Scientist: The target is a cupin type-2 domain-containing protein: MNIFENLPHIEQNSEYFHTLFQKENIEIVKILSNDLQNGEWYNQSEDEWVVLLEGEAQLEFTESARELKKGDYLFIPAYTKHRVSRTSSNALWLAVHFKPSSG

The starting nanobody, numbered sequentially along its chain, is: QVQLVESGGGLVQPGRSLRLSCAASGYGVDYRRRAWYRQAPGKQRELVASISSDGDTKYADSVKGRFTISRDNGKNTVYLQMNSLKPEDTAVYYCNVKNTDYWGQGTQVTVSS

Predicted complex (target, then binder):
């Protein structure tokens, strides 16, 4: 299996989520973004570790923004409001969502 | 695996109301935008309404003011309240997790006198 192979075509200004692995407390997902502008705000209950594997992006938080390039990664704690405000046409992400320890 | 189950479809007279439900099971649904699509015979599937995890809604022009989408994150369920139904609303209604291949099997709504 190769994360870069068999990528679907998606529309401009859109994103697509494909689950690679899932257990009761963890999800590993690859995300495609095609020239995304002002993506959806997320405020999820899971912790997230994410890396940009291809392309360029801007990740926006309520009071800040962070530019990302290929290979950049970060941790986004649960209930941290964020969105992808911009991507290149070929952005590919790997995200790991997992439950916080105290449920 | 995510599973989506629609319910609430049926046969109703024009001007009446129906409420559709879409219950989701599986991990990774609560942070994503949920949507209702519909497909009438011989037509392409079209977006009817969507709602983000924090409640932002979008509607097709043909249903604005008549349909209301809502969600109950505690039950992982999305609803479509359909008021003032018209014959052109006749279709199979599908729920979907936006930007994924997760679709329900559909529920038939038929509006006729």
């Amino acid at each position: 299996m190769n994360i870069f192979e068999n990528l679907p075509h998606i529309e401009q200004n859109s994103e697509y989520f494909h689950t690679l692995f899932q257990k009761e407390n963890i999800e590993i997902v690859k995300i495609l973004s095609n020239d995304l502008q002002n993506g959806e705000w997320y405020n999820q209950s899971e912790d997230e570790w994410v890396v940009l594997l291809e392309g360029e992006a801007q990740l926006e938080f309520t009071e800040s923004a962070r530019e990302l390039k290929k290979g950049d990664y970060l941790f986004i704690p649960a209930y941290t409001k964020h969105r992808v405000s911009r991507t290149s046409s070929n952005a590919l992400w790997l995200a790991v969502h997992f439950k916080p320890s105290s449920g | 695996q995510v599973q989506l189950v629609e319910s609430g479809g049926g046969l109703v007279q024009p001007g009446r109301s129906l409420r559709l439900s879409c219950a989701a099971s599986g991990y990774g649904v609560d942070y994503r935008r949920r949507a209702w699509y519909r497909q009438a015979p011989g037509k392409q599937r079209e977006l009817v309404a969507s709602i983000s995890s924090d409640g932002d809604t979008k509607y097709a022009d043909s249903v604005k003011g008549r349909f209301t989408i809502s969600r109950d994150n505690g039950k992982n369920t999305v609803y479509l309240q359909m008021n003032s139904l018209k014959p052109e609303d006749t279709a199979v209604y599908y729920c979907n997790v936006k930007n994924t291949d997760y679709w329900g099997q559909g529920t038939q709504v038929t509006v006729s006198s």

Every structure and binding outcome here comes from computation rather than experiment.

Where does the D101E variant stand relative to the starting design?

Colleague: About level in predicted binding, so the mutation is not kept. In the binder's CDR3, Asp101 lies against the target's Tyr16 and hydrogen-bonds to it. Glutamate carries the same charge further out and bonds to the target's His18 instead, while binder Asn99 loses its packing with target Phe17. The exchange appears roughly even.

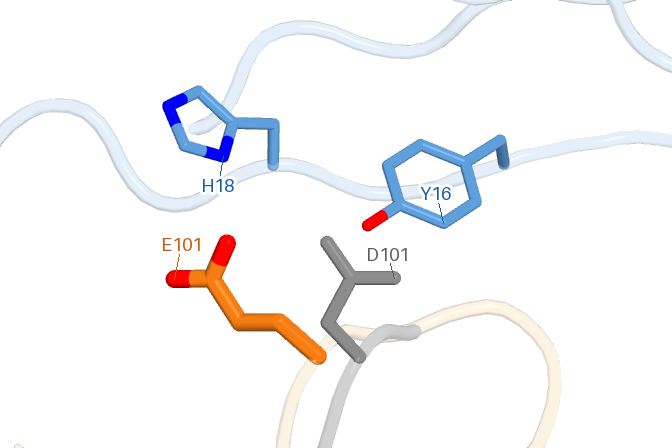
D101E near target Tyr16 and His18, with the old side chain gray, the new one orange and target residues blue. In every panel, a dashed line is a polar contact in that particular model; the text goes by what most predictions agree on, which may be fewer bonds.

Scientist: Does binding survive Y27K/Y31F intact?

Colleague: No, it is predicted to weaken. Both tyrosines sit in CDR1. Tyr27 rests against the target's Gln22, Ile26, Glu27 and Glu46, while Tyr31 meets the target's Tyr42, Gln44 and His97 and hydrogen-bonds to its Glu27. The variant removes a ring at one position and a hydroxyl at the other. It cannot be placed reliably on the target, and this pair alone does not show which loss matters.

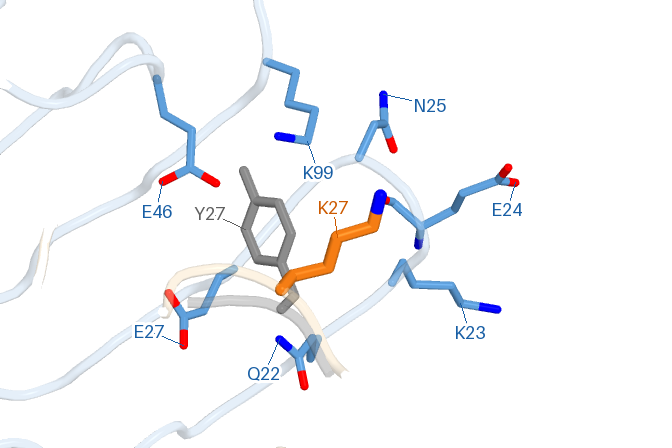
Y27K with the target's Gln22 to Asn25 stretch, Glu27 and Glu46.

Scientist: Is complex formation favoured or disfavoured by R32F?

Colleague: Disfavoured, according to the prediction. Arg32 in CDR1 lies against the target's Phe17 and forms a salt bridge with its Glu27. Phenylalanine could in principle pair with an aromatic neighbour, but it cannot replace the charge. That is a plausible cause, though the variant's binding position is uncertain.

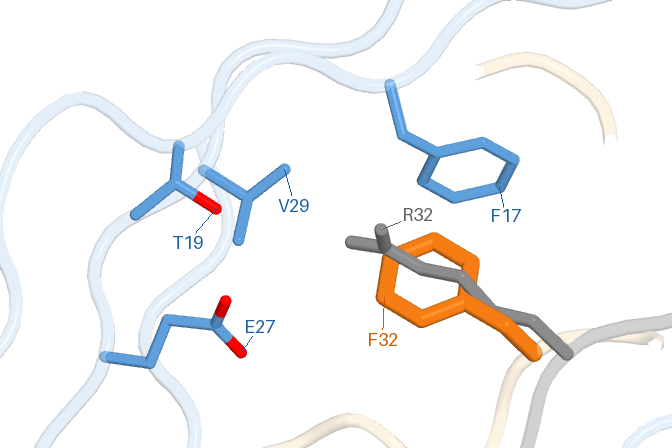
R32F beside target Phe17, Thr19, Glu27 and Val29.

Scientist: Would D30H/D101E make the binder better?

Colleague: Probably not; predicted binding looks unchanged. Asp30 in CDR1 sits near the target's Glu46, and histidine replaces that pairing of like charges with a hydrogen bond. However, binder Glu101 only grazes target Tyr16, and binder Tyr31 loses its packing with target Tyr42. Gains and losses may cancel, and neither mutation is kept.

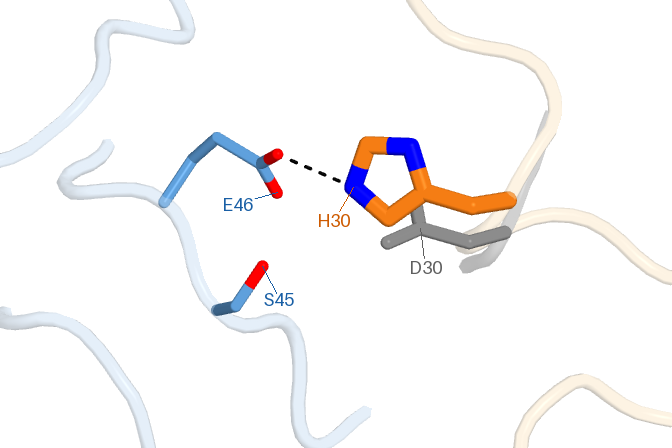
D30H beside target Ser45 and Glu46.

Scientist: What is the expected outcome of Y31L?

Colleague: Binding is likely impaired relative to the starting design. Leucine is hydrophobic, but it lacks both the flat ring that meets the target's Tyr42 and His97 and the hydroxyl that reaches its Glu27. No dependable arrangement of the complex emerges, so I can only infer that hydrophobicity is not enough here.

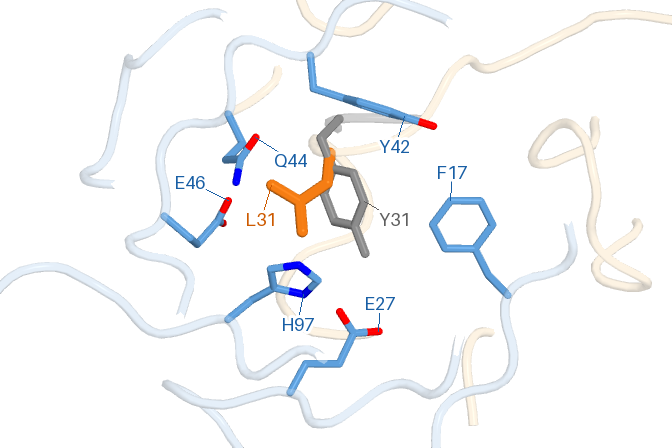
Y31L among target Glu27, Tyr42, Gln44 and His97.

Scientist: Where does R33K/S52R stand against the best design so far?

Colleague: Behind it in predicted binding. Arg33 in CDR1 lies against the target's Glu40 and forms a salt bridge with it, while Ser52 in CDR2 just brushes that residue. Lysine keeps the charge with a different shape, and arginine at 52 adds bulk nearby. Either could disturb the fit, and the modelled complex is too uncertain to separate them.

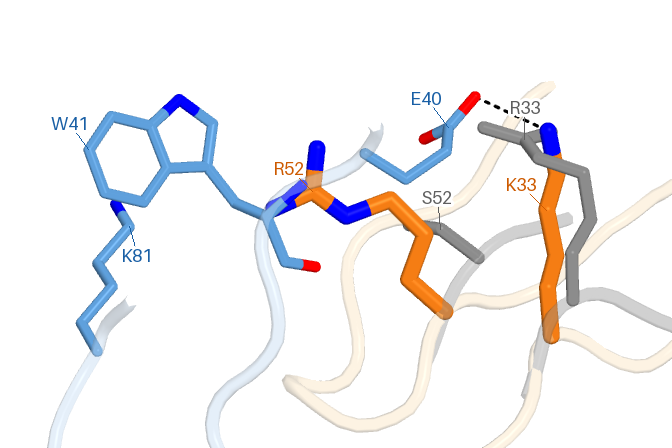
R33K/S52R near target Glu40, Trp41 and Lys81.

Scientist: Does binding come through R33M intact?

Colleague: No, it is expected to weaken, and the binder has no convincing placement. Methionine preserves much of arginine's long, flexible shape but cannot form the salt bridge to the target's Glu40. This suggests that packing alone does not replace the charged group.

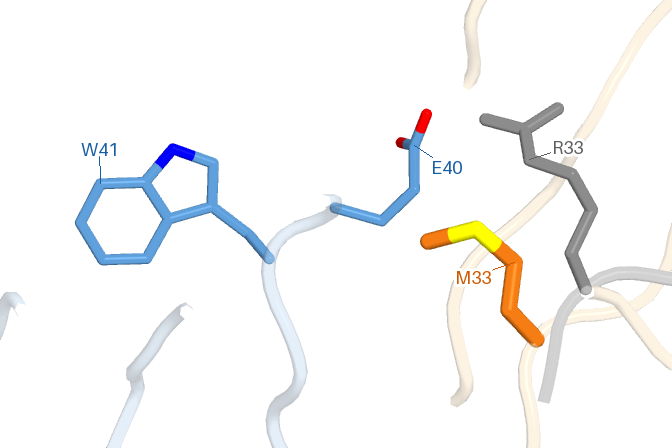
R33M beside target Glu40 and Trp41.

Scientist: Does Y102A favour or disfavour the complex?

Colleague: Neither; predicted formation is about the same. Tyr102 in CDR3 has only a glancing contact with the target's Thr19, and alanine makes no lasting contact. Binder Tyr27 also loses its packing with target Glu46. The ring at 102 seems to contribute little in this design, but removing it gains nothing, so it stays.

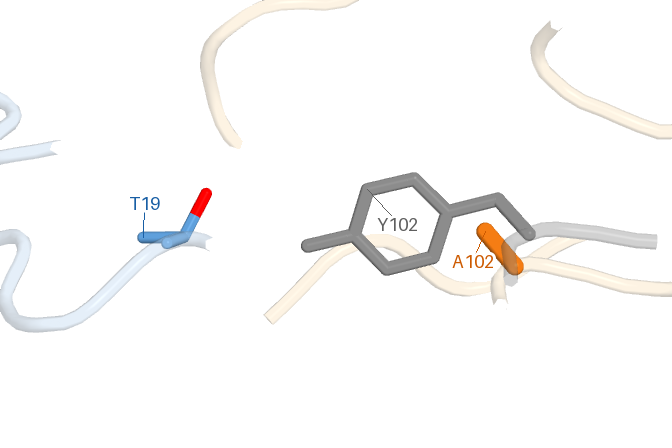
Y102A beside target Thr19.

Scientist: Would R33E improve the binder?

Colleague: Probably not; the prediction looks worse, with no trustworthy geometry for the complex. The mutation puts a negative charge where arginine pairs with the target's Glu40, presumably turning attraction into repulsion. Together with the methionine result, it points to a need for that salt bridge.

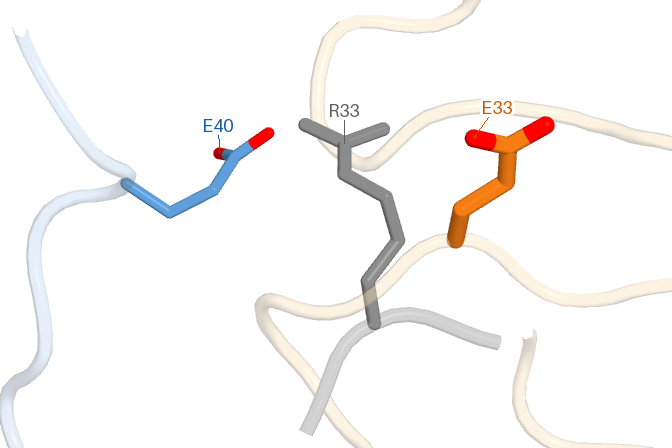
R33E beside target Glu40.

Scientist: What should we expect from Y27K alone?

Colleague: Binding is likely comparable to the starting design, which remains the best so far. Lysine keeps the backbone hydrogen bond and packing with the target's Gln22. It gives up the ring's other contacts, but lies against target Glu24 and bonds to its backbone. Since this is tolerated, the setback with Y27K/Y31F probably involves the missing hydroxyl at 31, alone or in combination.

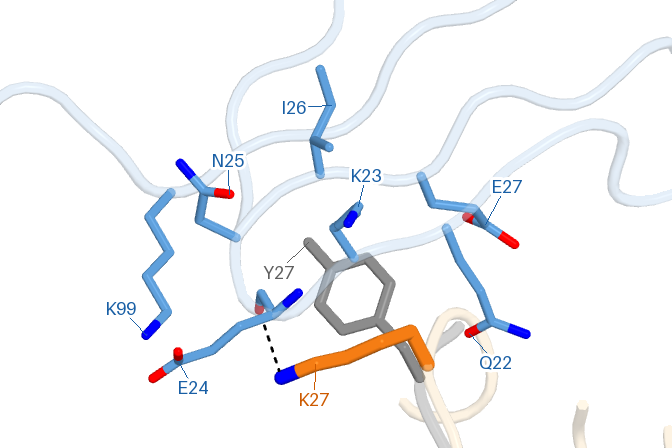
Y27K along the target's Gln22 to Glu27 stretch and Lys99.

Scientist: How does Y31N compare with the best design so far?

Colleague: It falls behind in the prediction. Asparagine can form hydrogen bonds, but it is much shorter than tyrosine and has no ring to lay against the target's Tyr42, Gln44 and His97. Its own contacts cannot be assigned with confidence. Polarity without size seems to serve this position poorly.

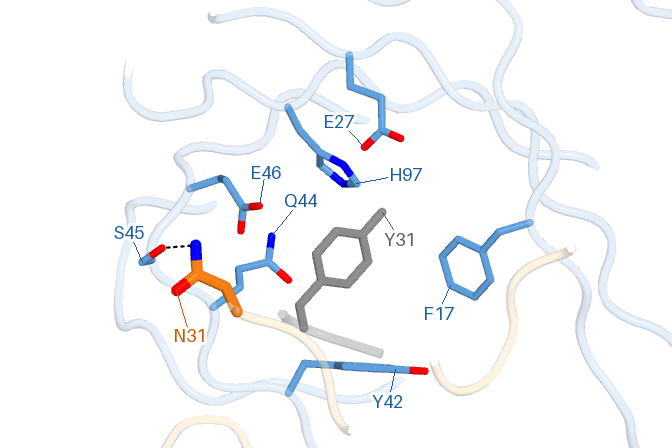
Y31N among target Glu27, Tyr42, Gln44, Glu46 and His97.

Scientist: Does binding survive Y31W intact?

Colleague: Yes, and it is predicted to improve greatly, so this becomes the best design so far. Tryptophan keeps the packing with the target's Tyr42, Gln44 and His97, and hydrogen-bonds to its Glu46 in place of Glu27. Binder Asp101 gains hydrogen bonds to target Tyr16 and His18. In exchange, binder Tyr27 loses its backbone bond to target Gln22, and binder Arg32 and Asn99 stop packing against target Phe17. A ring that also donates a hydrogen bond would explain every result at 31, with tryptophan perhaps filling the space better.

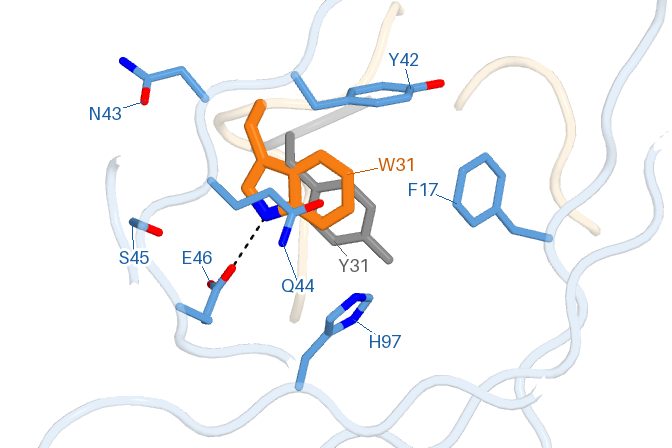
Y31W among target Phe17, Tyr42, Gln44, Glu46 and His97.

Scientist: Is complex formation favoured or disfavoured by S52T/N99E?

Colleague: Strongly disfavoured in the prediction, which leaves the binder's placement unresolved. Asn99 in CDR3 rests against the target's Glu15, and its backbone bonds to that of target Phe17. Glutamate there could be repelled by Glu15 and upset this pairing. Threonine adds a branch at 52 near target Glu40, though, so neither mutation can take the blame alone.

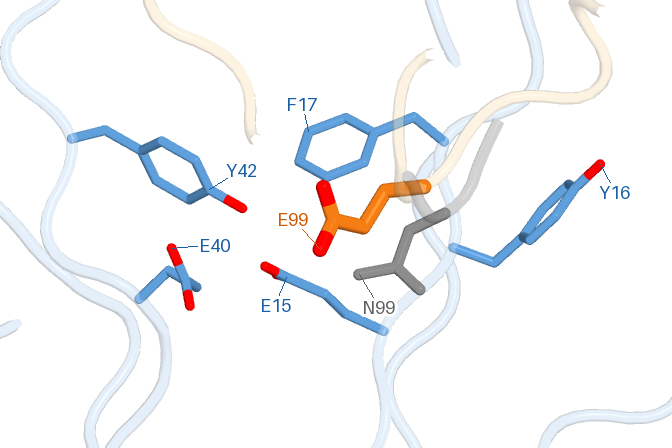
N99E, with the variant laid onto the earlier design's pose, near target Glu15, Tyr16 and Phe17.

Scientist: Would S53Q/D54F make the binder better?

Colleague: Probably, yes; predicted binding improves, and both mutations join Y31W. Neither Ser53 nor Asp54 in CDR2 holds a steady contact. Gln53 now lies against the target's Asn43 and bonds to its backbone, while Phe54 meets the target's Trp41, Asn43 and Lys81. Binder Arg33 loses its packing with target Glu40. The larger side chains appear to extend the interface, although their separate shares are unknown.

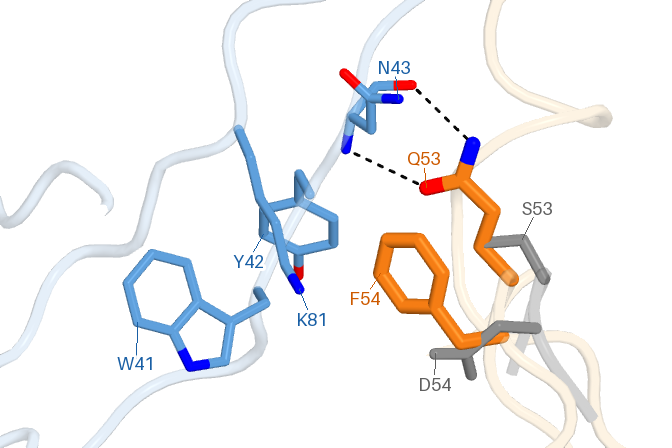
S53Q/D54F beside target Trp41, Tyr42, Asn43 and Lys81.

Scientist: What is the expected outcome of Y27M on that design?

Colleague: Binding is likely improved, and the mutation is kept. In that design, binder Tyr27 touches the target's Gln22, Glu24 through Glu27, Glu46, His97 and Lys99, and bonds to the backbone of Glu24, Asn25 and Ile26. Methionine drops those bonds and the Gln22 contact but keeps the remaining packing. Meanwhile, binder Gly28 gains a backbone bond to target Glu46, and binder Trp31 and Arg33 gain packing with target Phe17 and Glu40, respectively. A flexible, nonpolar side chain may let all of CDR1 settle more snugly.

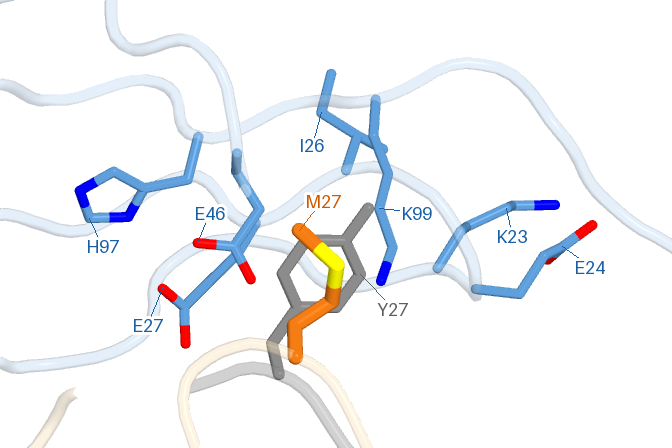
Y27M among target Glu24, Ile26, Glu27, Glu46, His97 and Lys99.

Scientist: Where does D101E stand in this new setting?

Colleague: Level with the best design so far, as computed, so aspartate stays. Glutamate keeps the backbone bond to the target's Tyr16 but trades the other contacts with Tyr16 and His18 for a bond to the backbone of target Thr19. Binder Tyr102 also loses a hydrogen bond it has acquired to target Glu27. The contacts do not explain why these losses cost so little.

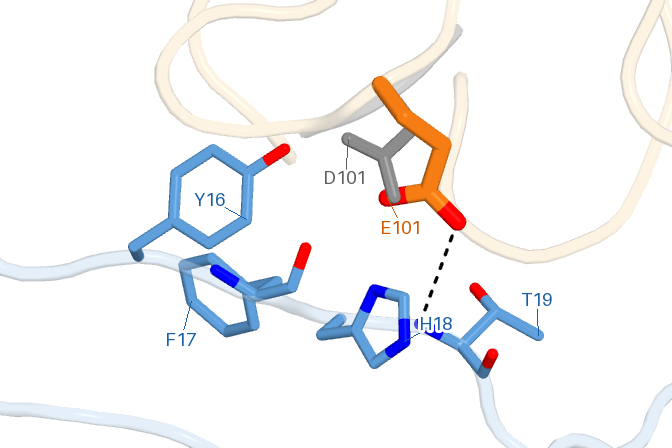
D101E along target Tyr16, Phe17, His18 and Thr19.

Scientist: Does binding hold up under W31Y/N99S?

Colleague: No, modelled binding weakens. Tyrosine at 31 still bonds to the target's Glu46 but lacks tryptophan's packing with its Phe17 and His97. Serine at 99 keeps asparagine's hydrogen bonds while losing the packing with target Glu15 and Tyr16. Binder Met27, Arg32 and Asp101 also shed contacts. Both smaller side chains seem to fit less closely, and the earlier Y31W result suggests that reversing it explains at least part of the decline.

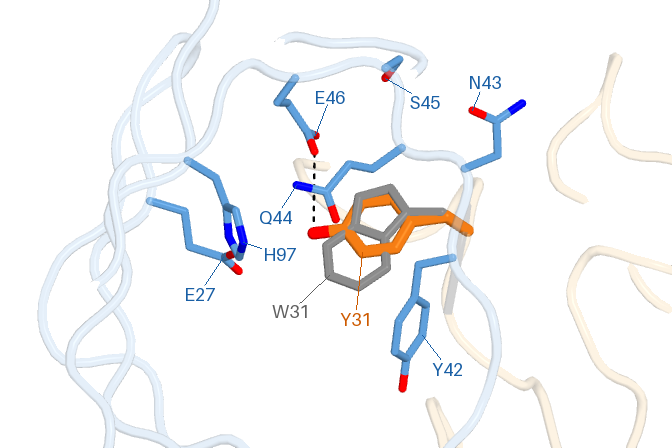
W31Y among target Tyr42, Gln44, Glu46 and His97.

Scientist: Is the complex favoured or disfavoured by G28V/R32Y?

Colleague: Disfavoured, by prediction. In CDR1, valine touches the target's Glu46 but loses glycine's backbone bond to it. Tyrosine at 32 keeps contact with target Phe17 but gives up the salt bridge to target Glu27. Binder Asn99 gains packing with Phe17 but loses a hydrogen bond, and binder Met27 and Tyr102 lose contacts too. The missing charge echoes R32F, although valine may also contribute.

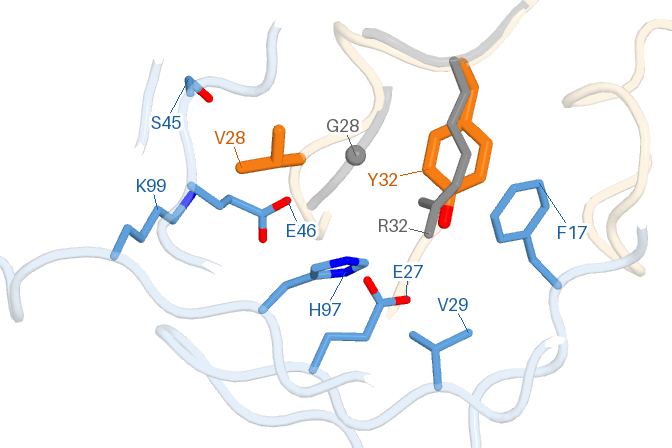
G28V/R32Y near target Phe17, Glu27, Val29 and Glu46.

Scientist: Would N99I make a better binder?

Colleague: Probably not; predicted binding looks far worse. Isoleucine rests against the target's Phe17 but loses the backbone pairing with it, the hydrogen bond to the backbone of target Glu15, and the packing with Glu15 and Tyr16. Binder Val2, Met27 and Trp31 lose contacts as well. A branched, nonpolar residue may hold CDR3 away from the target's strand, with effects spreading across the interface.

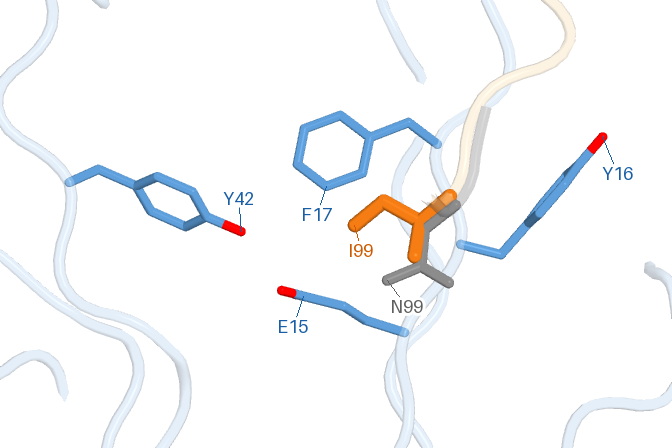
N99I beside target Glu15, Tyr16, Phe17 and Tyr42.

Scientist: Which design is best overall?

Colleague: The one carrying Y27M/Y31W/S53Q/D54F. It is predicted to bind far better than the starting nanobody, and its interface is modelled with confidence. Its sequence is: QVQLVESGGGLVQPGRSLRLSCAASGMGVDWRRRAWYRQAPGKQRELVASISQFGDTKYADSVKGRFTISRDNGKNTVYLQMNSLKPEDTAVYYCNVKNTDYWGQGTQVTVSS

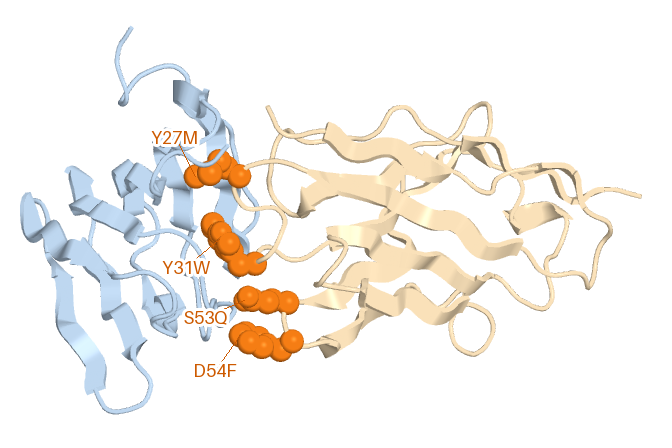
The whole final complex, with the target pale blue, the binder pale orange and the Y27M/Y31W/S53Q/D54F side chains as orange spheres.

Scientist: So what does this target want from a binder?

Colleague: In CDR1, the predictions favour a large aromatic hydrogen-bond donor at 31, best supplied by tryptophan, against the target's Tyr42, Gln44, Glu46 and His97. They prefer methionine to tyrosine at 27, and arginines at 32 and 33 to pair with the target's Glu27 and Glu40. Glycine at 28 looks worth keeping for its backbone bond, though its effect is not isolated.

In CDR2, they favour Gln53 and Phe54 together, reaching the target's patch around Trp41 and Asn43. In CDR3, they favour a neutral, polar asparagine at 99, bonded to the target strand from Glu15 to Phe17. Position 101 accepts either acidic residue, and 102 tolerates alanine, at least in the starting design.

The predictions argue against smaller, non-aromatic residues at 31, against removing the positive charge at 32 or 33, and against isoleucine, and probably glutamate, at 99.